Designing a minibinder against a Nitrososphaerota CBS domain protein

The target is a CBS domain-containing protein from Nitrososphaerota, and the sequence used may represent just one domain.

Target sequence: MGSTFVNQFMNKNVLTADKSTSLQEAAQSMTKLNVGCVIVTENAKPIGIITERDFVTKVAAEGRPLFTEISEVMSSPLITIEPGETVWEASEMMREELIHKLPVKENDKIVGIITTTDIVKISSVGSDSEMRRICDQILLRMRD

Starting binder, 80 residues: SQVEDLEGRQKRLPRWIKMIGDRREERRRLLAAGEVDPEEAREDELADQLLQQELKEILAEVNVRLEAAKREEAARRARQ

The site centers on the target helix running from W88 to E96, the loop before it (E82 to T86) and a stretch near the C-terminus. It combines acidic side chains with the nonpolar W88 and M93. The binder meets it with two helices. Helix 1 offers R9, R12, R15 and W16 to the glutamates, while helix 2 sets L51 and L55 against target W88.

All structures and effects described here come from computer prediction, not measurement. Each candidate is made from, and compared with, the baseline, meaning the best design so far. Substitutions are always in the binder.

Candidate 1 is D5S + L55F. D5 in helix 1 sits against the like-charged target E82, and L55 in helix 2 rests on target W88. Following these substitutions, predicted binding is enhanced, and this becomes the baseline. S5 hydrogen-bonds to E82, while F55 covers W88, E89 and E92. The pose also shifts: binder W16 and M19 leave W88, and binder R23 trades a salt bridge with target E130 for a place against target R141. Relief of charge repulsion and broader packing may both help, but their shares cannot be separated.

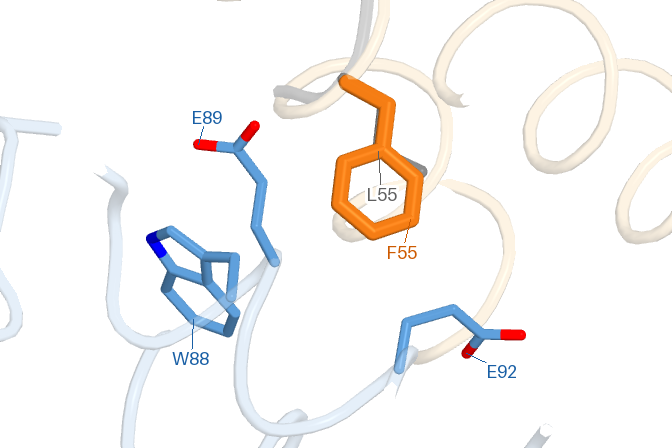
L55F beside target W88, E89 and E92, with the old binder laid onto the new pose, the old side chain gray, the new one orange and target residues blue. In every panel, a dashed line is a polar contact in that particular model; some don't hold up in repeat predictions, and the text doesn't count them.

Candidate 2 is R9Y + M19H, both in helix 1. R9 lies against target E85 and forms a salt bridge with E89, whereas M19 only grazes target E92 and R95. If this pair is applied, binding is expected to drop sharply. No reliable binding arrangement emerges. Losing a positive charge among glutamates is a plausible cause, although M19H may contribute.

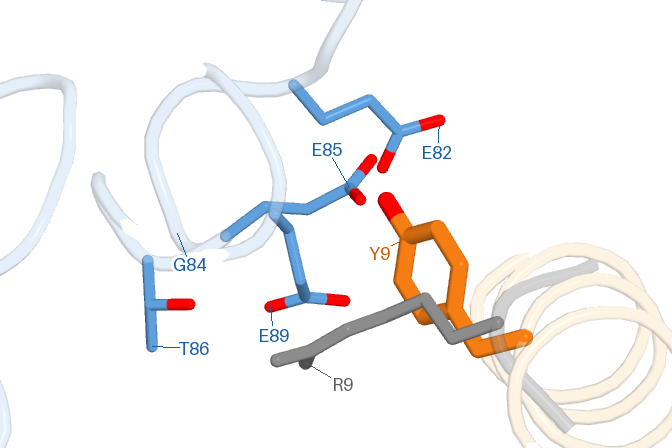
R9Y overlaid on the baseline pose, near target E82, E85 and E89.

Candidate 3 is R15F + W16N, also in helix 1. R15 forms a salt bridge with target E96, and W16 lies across target E89, E92 and M93 while hydrogen-bonding to E96. The thing to know about this pair is that it greatly weakens the predicted interaction. The binder can no longer be placed with confidence. Phenylalanine cannot pair with a carboxylate and asparagine covers far less surface than tryptophan, so either substitution could be responsible.

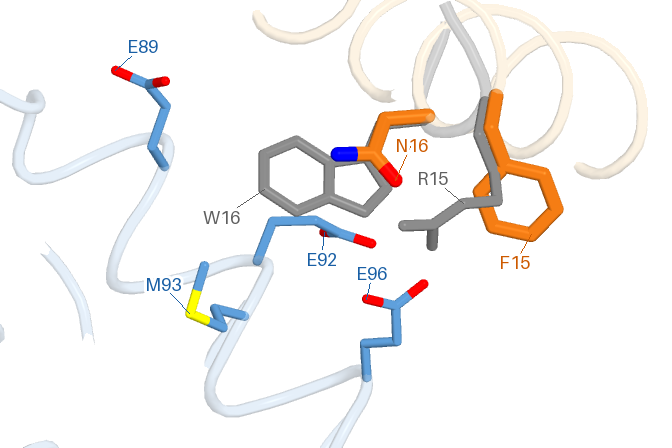
R15F + W16N overlaid on the baseline pose, with target E89, E92, M93 and E96.

Candidate 4 is I58Q. I58, in helix 2, packs against T86 in the target loop. If I58Q is introduced, binding is predicted to weaken severely. The placement of the binder becomes uncertain. A flexible, polar side chain is probably a poor replacement for compact nonpolar packing at this spot.

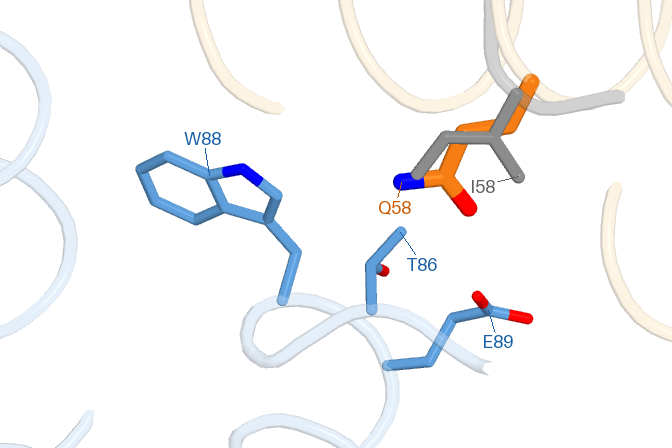
I58Q overlaid on the baseline pose, near target T86, W88 and E89.

Candidate 5 is R23M. R23, in helix 1, rests against target R141 despite their matching charges. The R23M variant is predicted to bind far less avidly than the baseline. It has no dependable pose, and the contacts do not explain why, since removing a like-charge pairing would ordinarily help.

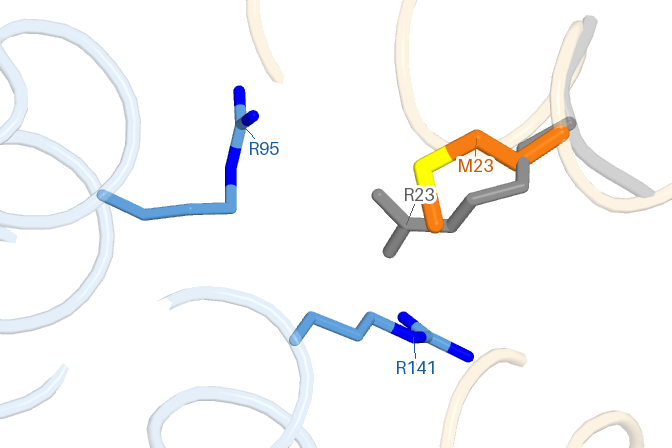
R23M overlaid on the baseline pose, near target R95 and R141.

Candidate 6 is S5R. S5 holds the hydrogen bond to target E82. In the S5R variant, the modelled association is much weaker than in the baseline. No convincing complex forms, even though arginine complements the charge of E82. Aspartate and serine both allow a defined pose, which suggests that this position needs a short side chain.

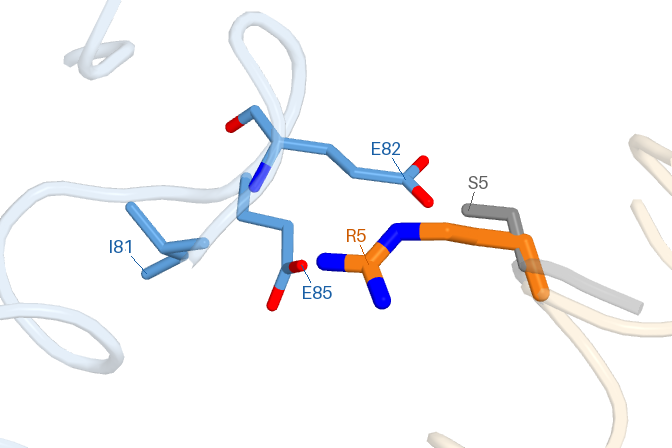
S5R overlaid on the baseline pose, near target I81, E82 and E85.

Candidate 7 is E54R. E54, in helix 2, leans on target W88. Following E54R, predicted binding is essentially unaltered, and the baseline keeps E54. R54 still lies on W88 and adds a salt bridge with target E130, but target R141 loses its packing with binder R23 and its salt bridge with binder D48. Gains and losses may cancel. The contact with W88 seems to accept a long side chain of either charge.

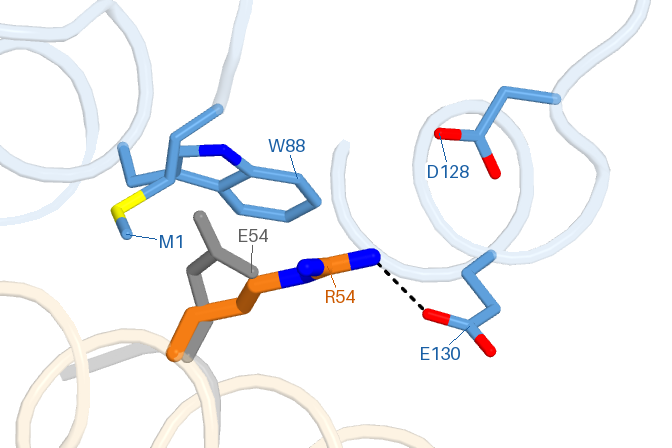
E54R with target M1, W88, D128 and E130.

Candidate 8 is L13M + E54V. L13, in helix 1, just brushes target E89, and E54 lies on target W88. If both are applied, computed binding falls steeply. The binder finds no well-defined position. Valine may lack the reach of glutamate or arginine, and it is less favorable in a helix, but an effect of L13M cannot be excluded.

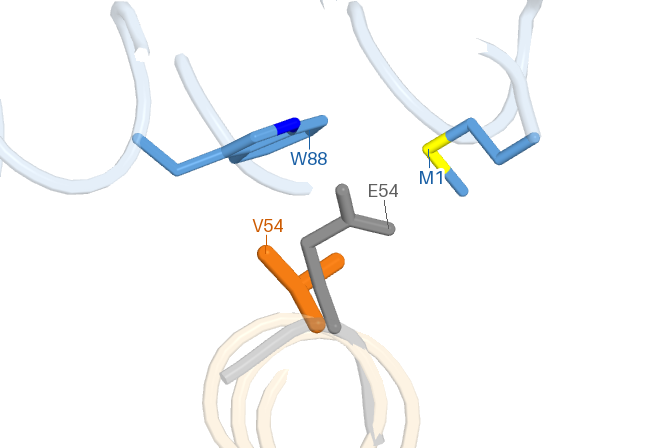
E54V overlaid on the baseline pose, near target M1 and W88.

Candidate 9 is L50F. L50, in helix 2, contacts target E130 and I134. The thing to know about L50F is that it badly weakens the modelled interaction. There is no trustworthy pose to inspect, but the larger, rigid ring may not fit where leucine does.

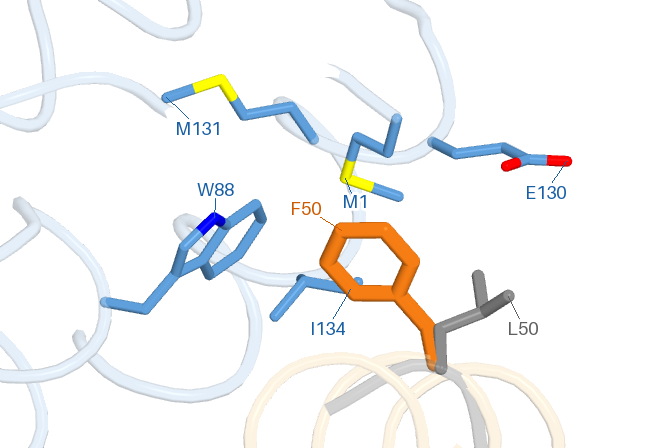
L50F overlaid on the baseline pose, near target W88, E130, M131 and I134.

Candidate 10 is L51F. L51, in helix 2, sits among target W88, I134 and I138. If L51F is introduced, binding is expected to improve, and this candidate becomes the baseline. F51 keeps those partners and also reaches target S91, while binder I58 gains contact with target E89. Binder R27 moves away from the like-charged target R141, R23 stops packing against it, and binder A47 leaves target Q137. The ring probably fills this largely nonpolar hollow better than leucine does.

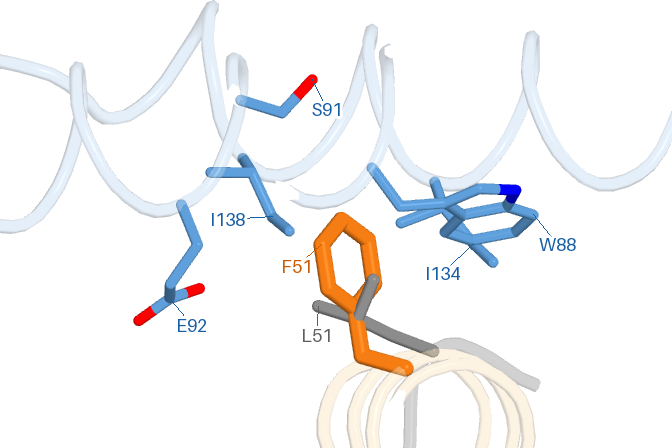
L51F with target W88, S91, I134 and I138.

Candidate 11 is E40Y + F51Y, both in helix 2. E40 forms a salt bridge with target R141, and F51 lies among target W88, S91, I134 and I138. This variant is likely to bind far less avidly than the baseline. Its position on the target is unresolved. Burying a hydroxyl among nonpolar groups could be costly, as could losing the salt bridge, and neither substitution is tested alone.

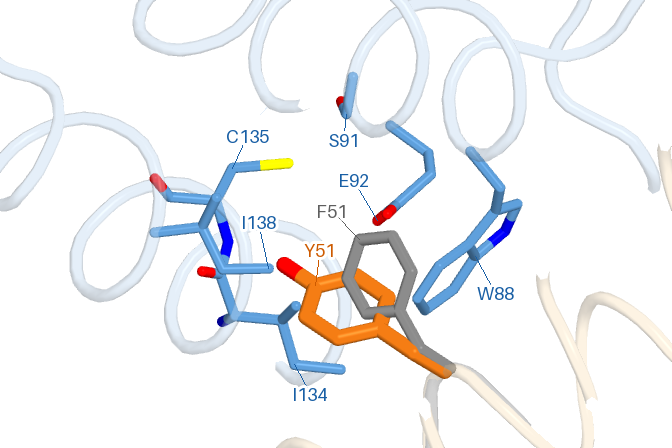
F51Y overlaid on the baseline pose, near target W88, S91, I134 and I138.

Candidate 12 is F55N. F55 spans target W88, E89 and E92. In the F55N variant, predicted binding is much weaker than in the baseline. No credible pose remains. Leucine and phenylalanine both support a complex, so the small polar amide probably removes needed hydrophobic cover from W88.

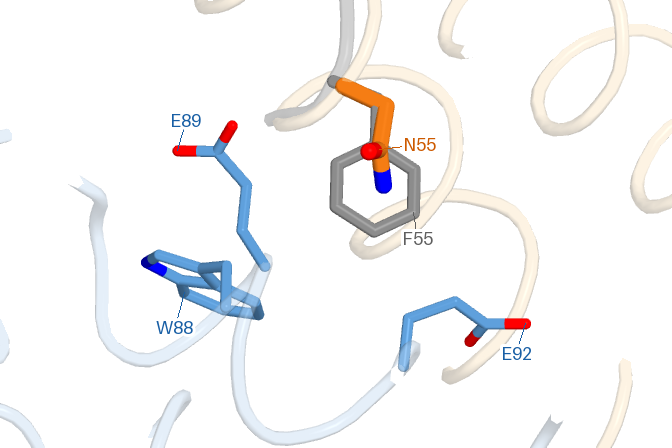
F55N overlaid on the baseline pose, with target W88, E89 and E92.

Candidate 13 is E26A. E26, in helix 1, has no consistent contact with the target. Following E26A, predicted binding is reduced. A26 makes no lasting contact either, and the only addition is binder E57 touching target M1. The contacts do not account for the loss, which may arise within the binder itself.

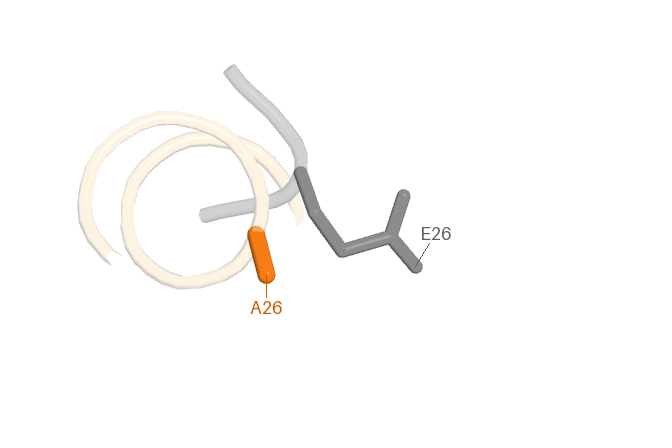
E26A, with no target residue close enough to draw.

Candidate 14 is I58G. I58 now rests on both T86 and E89 of the target. If I58G is applied, binding is predicted to go down heavily. The binder has no clear docking position. Glycine removes the side chain and tends to loosen helices, and both effects probably matter.

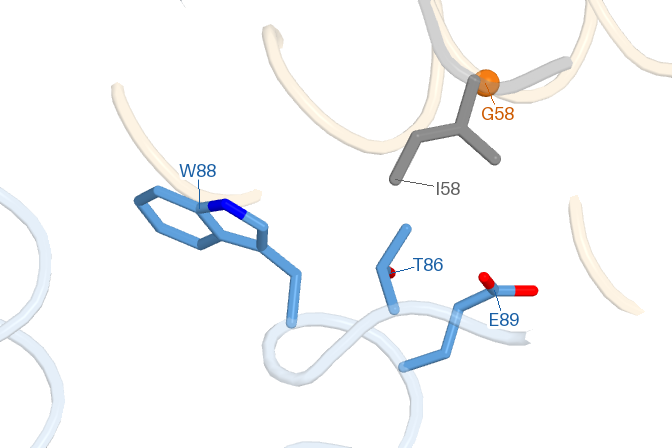
I58G overlaid on the baseline pose, near target T86, W88 and E89.

Candidate 15 is I58L, replacing the same isoleucine against target T86 and E89. The thing to know about I58L is that it greatly weakens the computed interaction. L58 still touches T86 and E89, so the contacts alone give no explanation. Taken with the glutamine and glycine results, this suggests that isoleucine's particular branched shape matters, beyond its hydrophobicity.

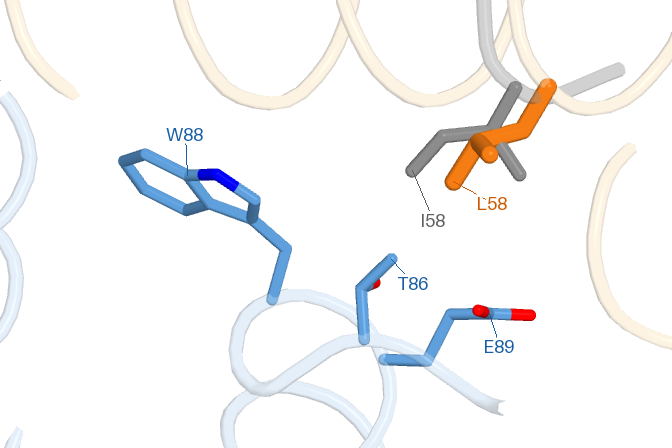
I58L with target T86, W88 and E89.

Candidate 16 is P14I. P14, in helix 1, makes no sustained contact with the target. If P14I is introduced, binding is predicted to improve, and this becomes the baseline. I14 also stays clear of the target, so any benefit is presumably indirect. Proline lacks the backbone NH used in helical hydrogen bonding, and replacing it may steady the segment that presents L13, R15 and W16.

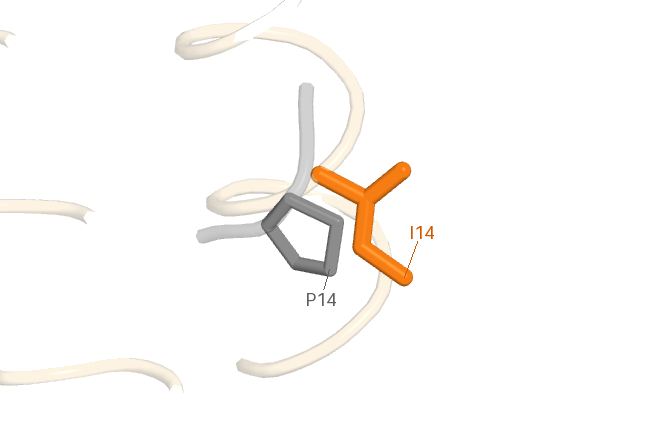
P14I, with no target residue near enough to draw.

The best design overall is candidate 16, carrying D5S + P14I + L51F + L55F. It is predicted to bind far better than the starting design, with a confidently modelled interface.

Final sequence: SQVESLEGRQKRLIRWIKMIGDRREERRRLLAAGEVDPEEAREDELADQLFQQEFKEILAEVNVRLEAAKREEAARRARQ

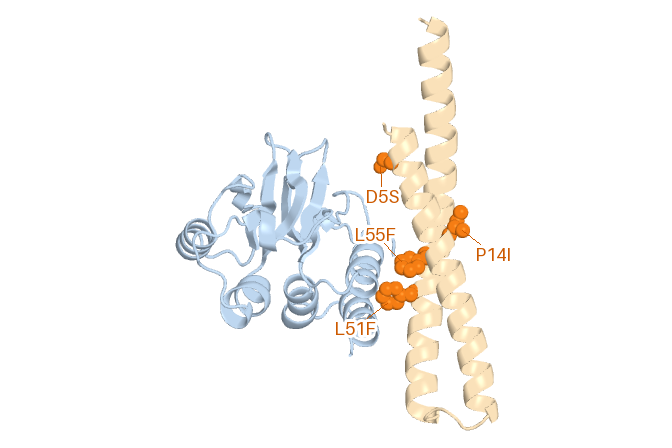
The final complex, with the target pale blue, the binder pale orange and the side chains that differ from the start as orange spheres.

The predictions favor a binder whose helix 2 packs closely around target W88. F51 lies against target W88, S91, I138 and R141, and F55 covers W88, E89 and E92. Position 58 favors isoleucine against target T86 and E89, position 50 favors leucine over phenylalanine, and position 54 accepts glutamate or arginine. Binder D48 pairs with target R141.

On helix 1, the favored design matches the target's acidic face with R9 (to E85 and E89), R12 (to E85) and R15 (to E96), lays W16 over E89, E92 and M93, and offers a small hydrogen-bonding S5 to E82. Evidence for R9, R15 and W16 comes from paired substitutions, and R12 is untested.

The predictions argue against arginine at position 5, proline at 14, a small polar residue at 55, and even a conservative swap at 58. They also favor keeping binder R23 and E26, although the contacts of neither explain its value.